# Shaping a nanobody against a Metamycoplasma Smr domain protein

This site on an Smr domain-containing protein from Metamycoplasma poses a mixed chemical problem. A loop rich in phenylalanine leads into a strand, with charged groups close by, so a binder must cover greasy surface without leaving buried polar atoms unpaired.

Target sequence: MKFNFFPMVLDLHGYDVNSATAAILNALYEFKQDEYNNYFDIIVGIGSGIIRQITEDLLDKEGYYWKNIGNNLAKIRVFKK

Starting nanobody (VHH): QLQLVESGGGLVQPGGSLRLSCEASGFFIRIYNVGWYRQAPGKQRELVAFIQNHTFTEYADSVKGRFTISRDNAKNTVYLQMNSLRPEDTAIYYCAAWKFTQSRSTAYWGKGTPVTVSS

Modelled complex:
Amino acid sequence: MKFNFFPMVLDLHGYDVNSATAAILNALYEFKQDEYNNYFDIIVGIGSGIIRQITEDLLDKEGYYWKNIGNNLAKIRVFKK
Amino acid sequence: QLQLVESGGGLVQPGGSLRLSCEASGFFIRIYNVGWYRQAPGKQRELVAFIQNHTFTEYADSVKGRFTISRDNAKNTVYLQMNSLRPEDTAIYYCAAWKFTQSRSTAYWGKGTPVTVSS
């Protein structure tokens, strides 16, 4: 695996809906204040899709551009506004 | 003062093992991402493993299955267990700590601990 020098990744494997929601909102709050990185990645997995659904809904609600990346669409890349 | 201090490096034969430690002082390591980097002579410093929280870890392909990064927040320390060491693993090993949102000017670095893998 090839890394960015200081990776910014939020891994939601094993999170329930409430924990994932809190983690995503906190990550967006921290990302909004970040002056260096133009994106970060969220790992949502490929299970039932509920974590993916809430992630996409939160990103849309908060007005962030994002796209799926990686194999099996398990990773979402979130871009600075 | 705010610092990271690496220890545990040394000389080891091929196939051997070393455990590196990275101890933070002046700040709490638990709120930081921590990575182990290495720099061999004439090469660029490269990330070999990082740990984000108690469960998320990632490894460079060259060390997968041989190296394990772990965190002990009570000791304010991150470890790199290096098994099945090869001559190609010879480098100065550094730890670095960064927050999820980071400025390069606010990342913390250790001074490095040398590792030599040789007969």
């Amino acid at each position: 695996m090839k890394f960015n020098f200081f990776p910014m990744v939020l891994d939601l494997h094993g999170y329930d809906v409430n924990s994932a929601t809190a983690a995503i909102l906190n990550a967006l709050y921290e990302f909004k204040q970040d002056e260096y990185n133009n994106y970060f990645d969220i790992i949502v997995g490929i299970g039932s899709g509920i974590i993916r659904q809430i992630t996409e809904d939160l990103l849309d609600k908060e007005g962030y551009y994002w796209k799926n990346i990686g194999n099996n669409l398990a990773k979402i890349r979130v871009f600075k506004k | 003062q705010l610092q990271l201090v690496e220890s545990g490096g040394g000389l080891v034969q091929p196939g051997g093992s070393l455990r590196l430690s990275c101890e933070a002082s002046g700040f709490f390591i638990r709120i930081y991402n921590v990575g182990w980097y290495r720099q061999a002579p004439g090469k660029q410093r490269e990330l070999v493993a990082f740990i984000q929280n108690h469960t998320f870890t990632e490894y460079a392909d060259s060390v997968k299955g041989r190296f394990t990064i772990s965190r002990d927040n009570a000791k304010n320390t991150v470890y790199l267990q290096m098994n099945s060491l090869r001559p190609e693993d010879t480098a100065i090993y550094y730890c670095a700590a960064w927050k999820f949102t980071q400025s390069r000017s606010t990342a913390y670095w250790g001074k490095g601990t040398p590792v030599t893998v040789s007969s």

All structures and binding effects here are computed, and experiments might show something different. Numbering runs sequentially along each chain and follows no antibody scheme. Each step changes the baseline, the best design so far, and is compared with it.

## Step 1

According to the prediction, changing Phe56 to Ser and Gln102 to Thr makes the binder about as good at holding the target as before. In CDR2, Phe56 rests on target Val9 and Ile43, whereas serine only grazes Asp11 and Ile43. Thr102 in CDR3 hardly reaches target Glu30. The ring seems dispensable in this setting, and the baseline stays.

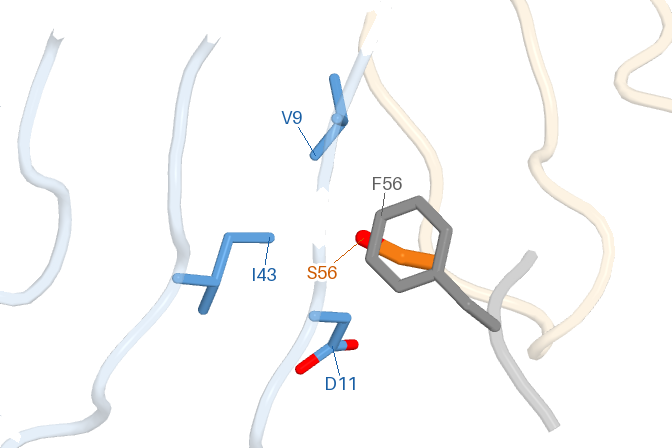
Phe56 to Ser, with the old side chain gray, the new one orange and target Val9, Asp11 and Ile43 blue. Here and below, any dashes link polar atoms that lie close in one sampled model; the discussion ignores those that don't recur across predictions.

## Step 2

The changes are Trp98 to Val and Arg104 to Asp, both in CDR3. Predicted outcome: loss of affinity. Trp98 covers target Phe6 and Pro7 and hydrogen-bonds to the Pro7 backbone, while Arg104 lies against target Phe6 and Tyr36. The variant has no reliable pose, but its shorter side chains plausibly leave this patch uncovered.

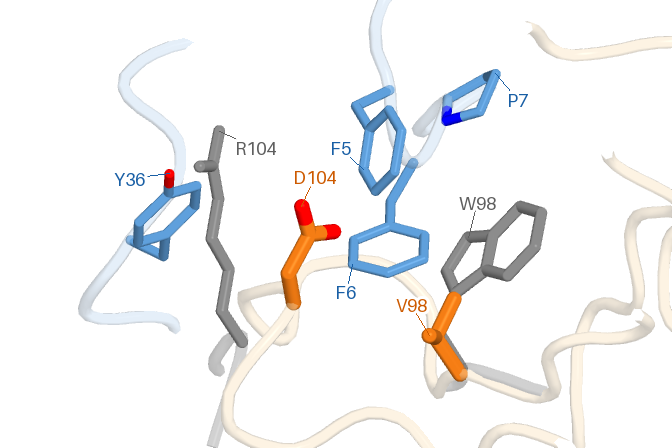
Trp98 to Val and Arg104 to Asp, overlaid on the baseline pose near target Phe6, Pro7 and Tyr36.

## Step 3

If Phe56 to Ser and Trp98 to Ser are introduced, the computed verdict for binding is impairment. The variant cannot be placed with confidence. Since Ser56 is tolerated in step 1, suspicion falls on removing the tryptophan from target Phe6 and Pro7.

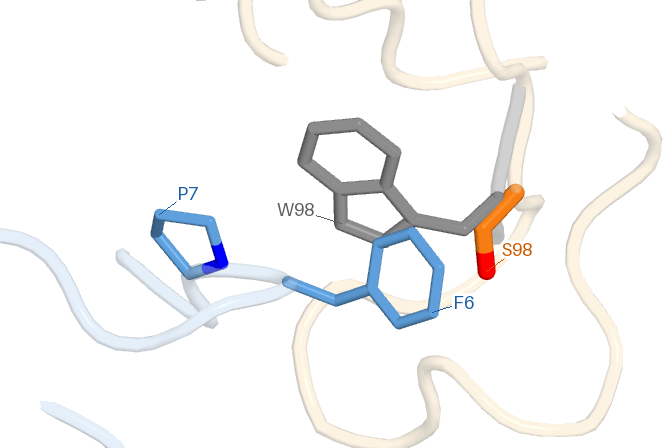
Trp98 to Ser, overlaid on the baseline pose beside target Phe6 and Pro7.

## Step 4

With His54 to Gly and Thr101 to Gly, the binder is expected to bind the target better. Position 54 in CDR2 has no steady contact before or after. Position 101 in CDR3 gives up most of its contact with target Glu30, and binder Gln52 loses its hydrogen bond to the target Val9 backbone. The contacts do not explain the gain, though glycine may let the loops relax. Both changes enter the baseline.

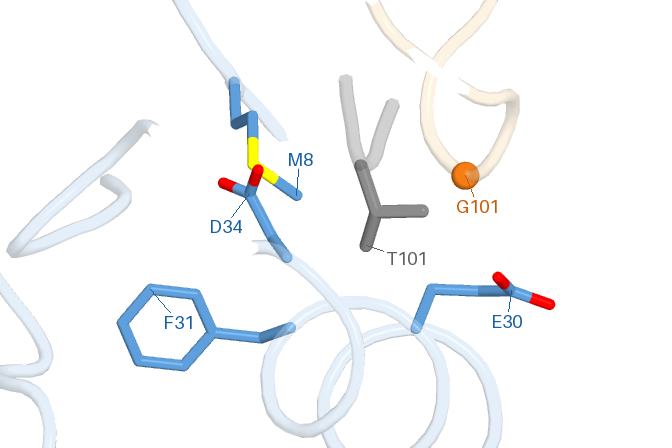
Thr101 to Gly near target Met8, Glu30, Phe31 and Asp34.

## Step 5

The prediction is that Gln52 to Ser and Arg104 to His make the binder far better at holding the target. Gln52 only brushes target Val9 and Asp11, but serine sits against Asp11 and hydrogen-bonds to it. The backbones of binder Thr55 and Phe56 also bond to Asp11, and Phe56 trades target Val9 for Lys75. His104 retains the contacts with target Phe6 and Tyr36.

The smaller residue at 52 probably lets CDR2 close around the carboxylate, although histidine may share the credit. Both changes are carried forward.

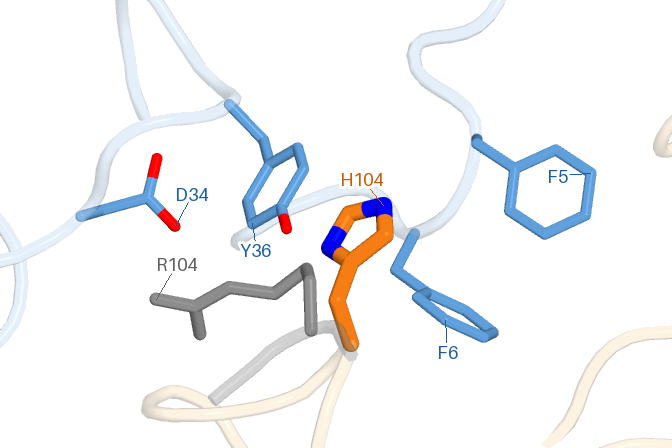
Arg104 to His beside target Phe5, Phe6, Asp34 and Tyr36.

## Step 6

This step pairs Ser52 to Arg with Gly54 to Ala. Predicted outcome: a large loss of affinity. Ser52 bonds to target Asp11 and Gly54 skims it, while the variant's pose is uncertain. Arginine has a suitable charge for aspartate but may be too bulky for the space serine occupies.

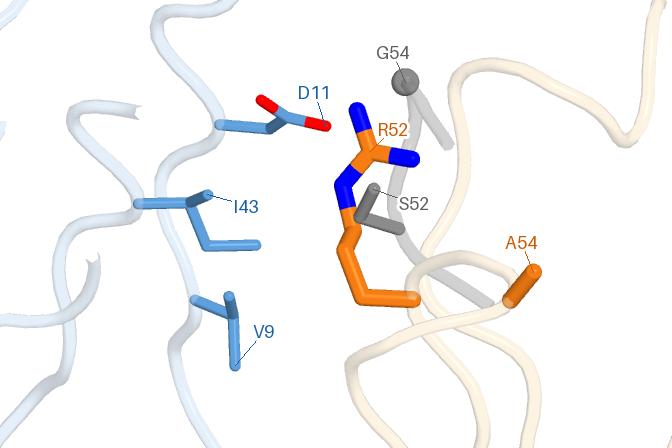
Ser52 to Arg and Gly54 to Ala near target Val9, Asp11 and Ile43.

## Step 7

If Phe50 to Tyr and Trp98 to Phe are introduced, modelled binding is impaired. Tyr50 in CDR2 keeps the contacts with target Phe3, Pro7 and Val9. Phe98 still covers target Phe6 and Pro7 but lacks the indole NH that bonds to the Pro7 backbone. That missing bond is a likely cause, though the added hydroxyl at 50 could also matter.

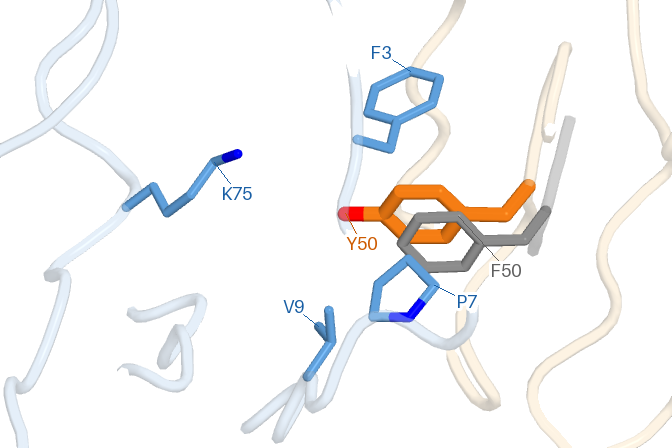
Phe50 to Tyr among target Phe3, Pro7, Val9 and Lys75.

## Step 8

With Phe56 to Ser and His104 to Arg, the binder is predicted to bind far worse. Ser56 still meets target Ile43 but loses the Lys75 contact and the backbone bond to Asp11. Arg104 keeps target Phe6 and Tyr36 and adds Phe5. The contrast with step 1 suggests that the ring at 56 matters more once CDR2 grips Asp11.

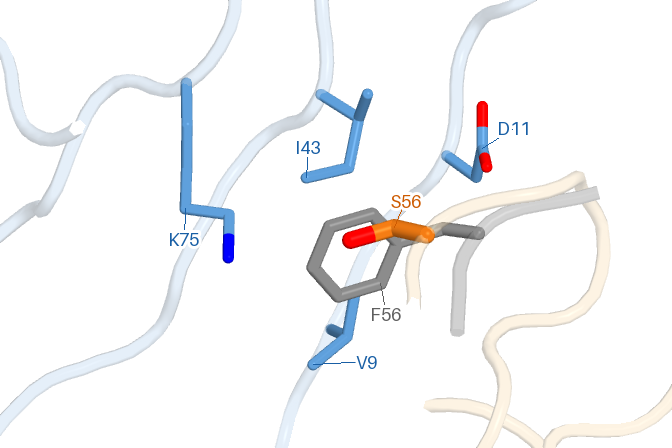
Phe56 to Ser near target Val9, Asp11, Ile43 and Lys75.

## Step 9

According to the prediction, Glu58 to Asp and His104 to Arg weaken the binder's hold. Glu58 in CDR2 touches target Met1 and Phe3 and forms a salt bridge with Lys75. Aspartate, one carbon shorter, keeps only Phe3. Arg104 here loses steady contact with target Phe6 and Tyr36, unlike in step 8, so either change may contribute.

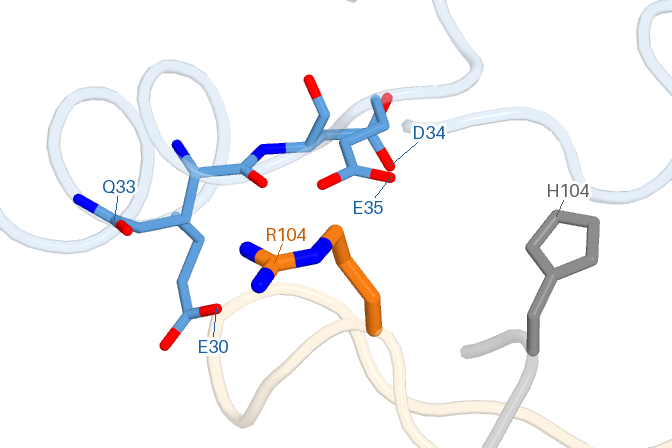
His104 to Arg, with the old binder laid onto the new pose near target Glu30, Gln33, Asp34 and Glu35.

## Step 10

The changes are Glu58 to Arg and Phe100 to Asn. Predicted outcome: a steep drop in affinity. Arg58 forfeits the salt bridge and brings a positive charge near target Arg77. Phe100 in CDR3 nestles between the target's strands and helix, against Met8, Val9, Leu10, Ala27, Glu30 and Phe40, whereas asparagine just touches Met8 and bonds to the Val9 backbone. The pose shifts, and binder Ser52 lets go of target Asp11. Repulsion and lost packing probably both count.

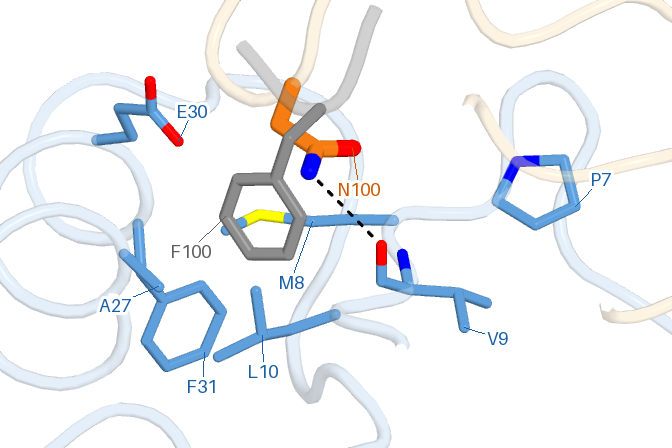
Phe100 to Asn among target Met8, Val9, Leu10, Ala27 and Glu30.

## Step 11

If Trp98 to Leu and Gly101 to Glu are introduced, the computed verdict is severe impairment. Leucine reaches target Phe6 but neither covers nor bonds to Pro7. Glu101 makes only glancing contacts, including one with the similarly charged target Glu30, and binder Phe100 loses target Leu10 and Glu30. The pair appears to loosen the fit of CDR3.

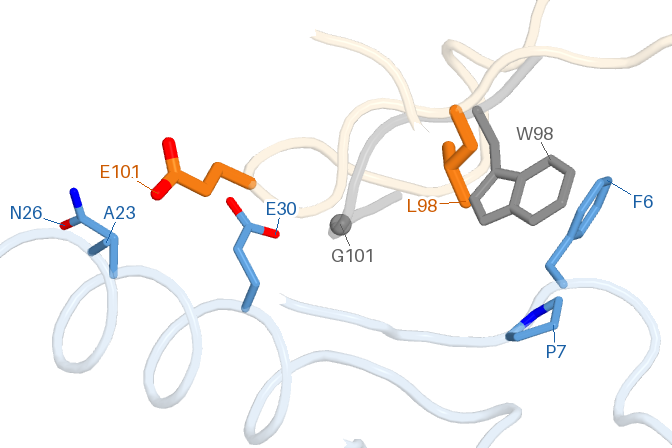
Trp98 to Leu and Gly101 to Glu with target Phe6, Pro7, Ala23, Asn26 and Glu30.

## Step 12

Given Phe100 to Leu and Ser103 to Phe, the binder is expected to bind worse. Leucine keeps target Met8, Ala27 and Phe40 but drops Val9, Leu10 and Glu30. Position 103 moves from target Phe6 to Asp34, a poor partner for a nonpolar ring. A new bond from binder Asn53 to the target Asp11 backbone apparently fails to compensate.

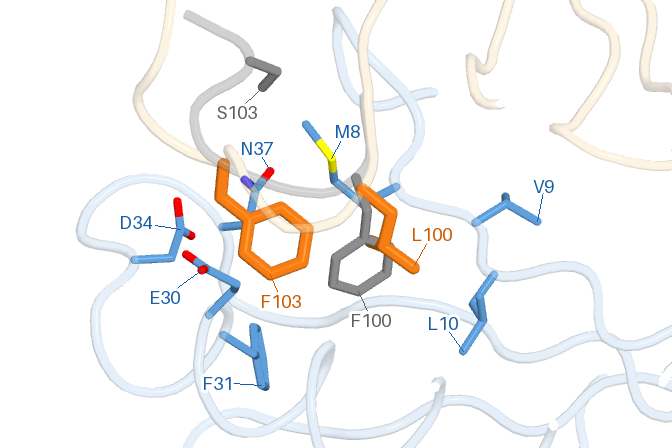
Phe100 to Leu and Ser103 to Phe near target Met8, Val9, Leu10, Glu30 and Asp34.

## Step 13

As modelled, Asn33 to Gly and Phe100 to Val make the binder far worse at holding the target. Asn33 in CDR1 has only faint contact with target Pro7 and Val9, which glycine loses. Val100 reaches target Met8, Val9 and Leu10 but not Ala27, Glu30 or Phe40, so it seems too short to span the hollow. Binder Glu58 and Asp61 also release target Met1.

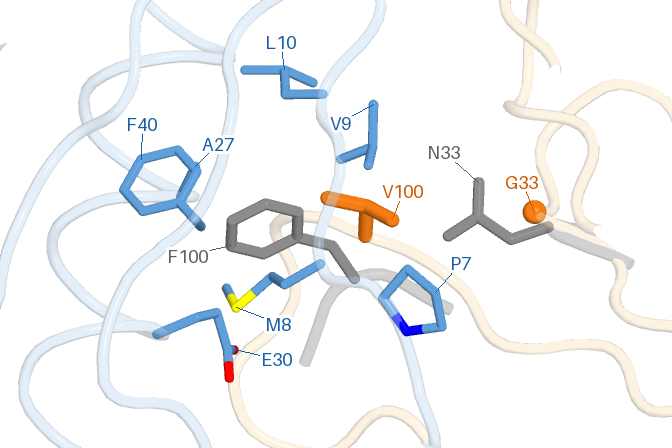
Phe100 to Val and Asn33 to Gly with target Pro7 through Leu10, Ala27, Glu30 and Phe40.

## Step 14

This step combines Tyr59 to Phe with Phe100 to Glu. Predicted outcome: a large loss of affinity. Position 59 in CDR2 is peripheral with either ring. Glu100 retains only target Leu10, and binder Ser103 and His104 leave target Phe6. Despite new hydrogen bonds nearby, a carboxylate is probably costly in this largely nonpolar hollow.

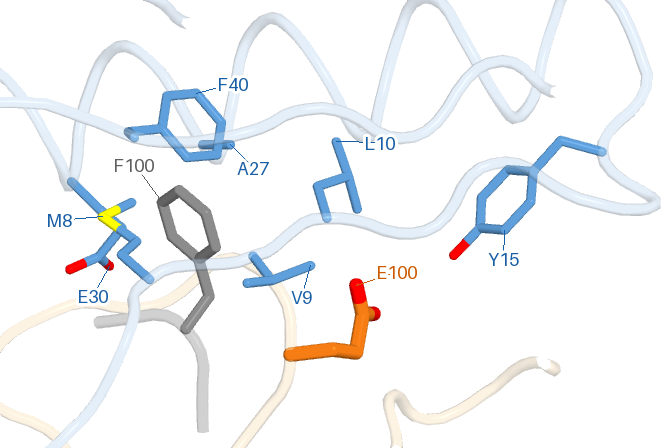
Phe100 to Glu near target Met8, Leu10, Ala27, Glu30 and Phe40.

## Step 15

If Glu58 to Tyr and Ala96 to Lys are introduced, predicted binding is strongly impaired. No dependable pose emerges. Tyrosine cannot replace the salt bridge to target Lys75, and lysine puts a long, charged chain at the base of CDR3, where alanine just brushes target Phe6. Either could be responsible.

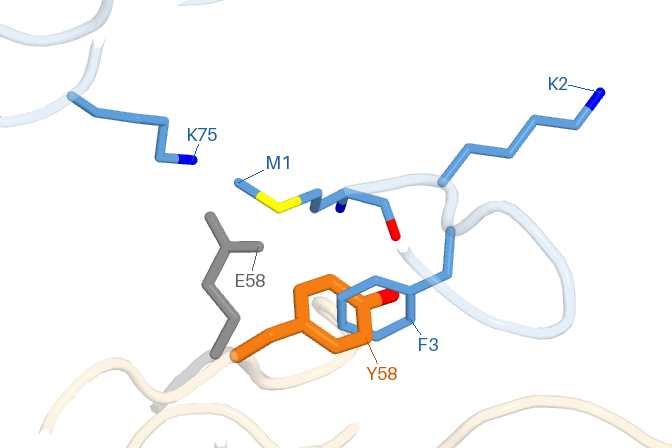
Glu58 to Tyr, overlaid on the baseline pose near target Met1, Lys2, Phe3 and Lys75.

## Step 16

With Asn33 to Ser and Ser52 to Met, the binder is expected to bind far worse. Ser33 has no steady contact. Met52 leans on target Val9 in place of Asp11, and the bonds to Asp11 from binder positions 52, 55 and 56 all disappear. This roughly reverses step 5 and supports the case for a small polar residue at 52.

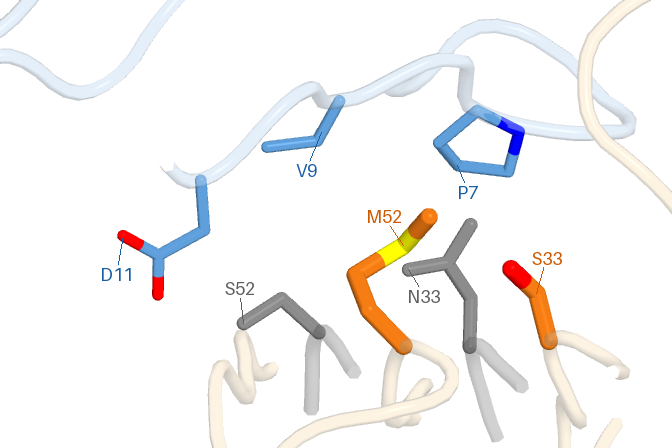
Ser52 to Met and Asn33 to Ser beside target Pro7, Val9 and Asp11.

## Step 17

According to the prediction, Gly54 to Arg and Thr55 to Gly strengthen the binder's hold. Where Gly54 merely skims target Asp11, arginine lies along Asp11, His13 and Tyr15 and hydrogen-bonds to the His13 backbone. Its flat, positive tip suits acidic and aromatic neighbours. Gly55 gives up a backbone bond to Asp11 but may help the turn accommodate arginine. Both changes join the baseline.

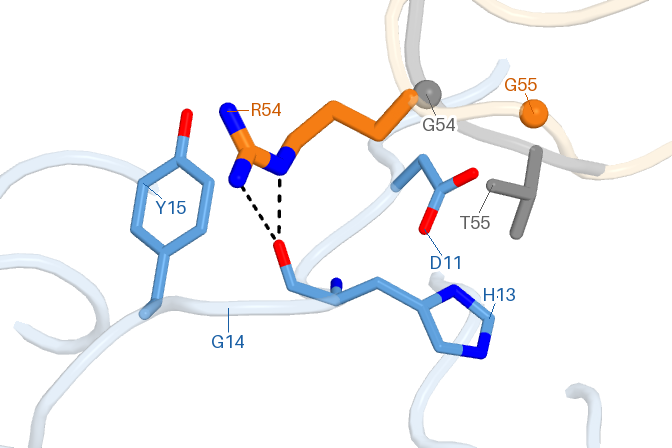
Gly54 to Arg and Thr55 to Gly beside target Asp11, His13, Gly14 and Tyr15.

## Step 18

The changes are Phe56 to Ile and His104 to Ile. Predicted outcome: a sharp fall in affinity. In the baseline, Phe56 meets target Asp11, Ile43 and Lys75, and His104 meets target Phe5, Phe6 and Tyr36. Branched isoleucine may fit poorly where these flat rings lie, but the pose is too uncertain to tell. The baseline stays.

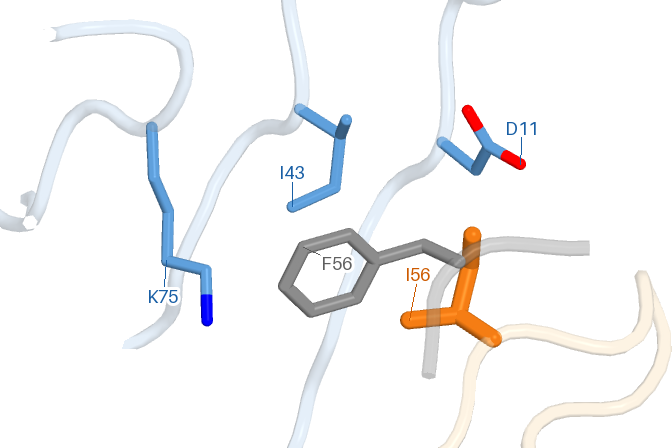
Phe56 to Ile near target Asp11, Ile43 and Lys75.

## What the target wants from a binder

The best design overall comes from step 17 and is predicted to bind far better than the start, with a confidently modelled interface. It carries Ser52, Arg54, Gly55, Gly101 and His104.

Final sequence: QLQLVESGGGLVQPGGSLRLSCEASGFFIRIYNVGWYRQAPGKQRELVAFISNRGFTEYADSVKGRFTISRDNAKNTVYLQMNSLRPEDTAIYYCAAWKFGQSHSTAYWGKGTPVTVSS

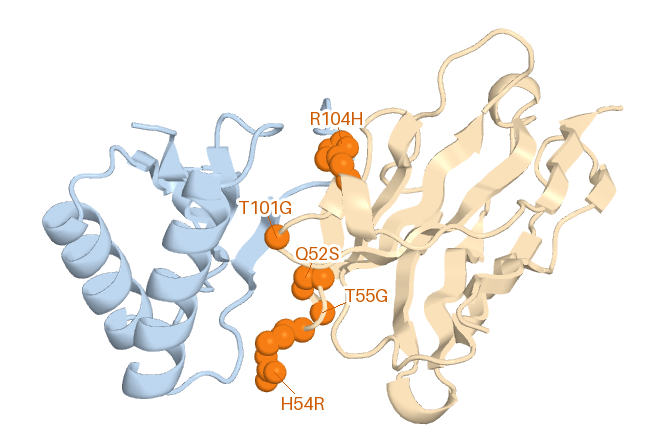
The final complex, with the target pale blue, the binder pale orange and side chains that differ from the start as orange spheres.

The predictions favor a broad nonpolar face against the target's N-terminal loop. Framework Tyr37, Leu47 and Trp109 join Phe50, Trp98 and His104 in covering target Phe3, Phe5, Phe6 and Pro7, while binder Tyr37, Asp61 and Trp98 bond to that loop's backbone. Tryptophan is preferred at 98, where it both packs and donates a hydrogen bond, and phenylalanine at 100, where it spans strand and helix.

Around target Asp11, they favor a small hydrogen-bonding serine at 52, arginine at 54 with glycine beside it, and an aromatic ring at 56. Glutamate at 58 has the charge and reach to pair with target Lys75.

Because the changes come in pairs, each preference is an inference. On that footing, the predictions argue against bulk at 52, shortening or removing the acid at 58, and smaller or polar replacements for the rings at 98 and 100.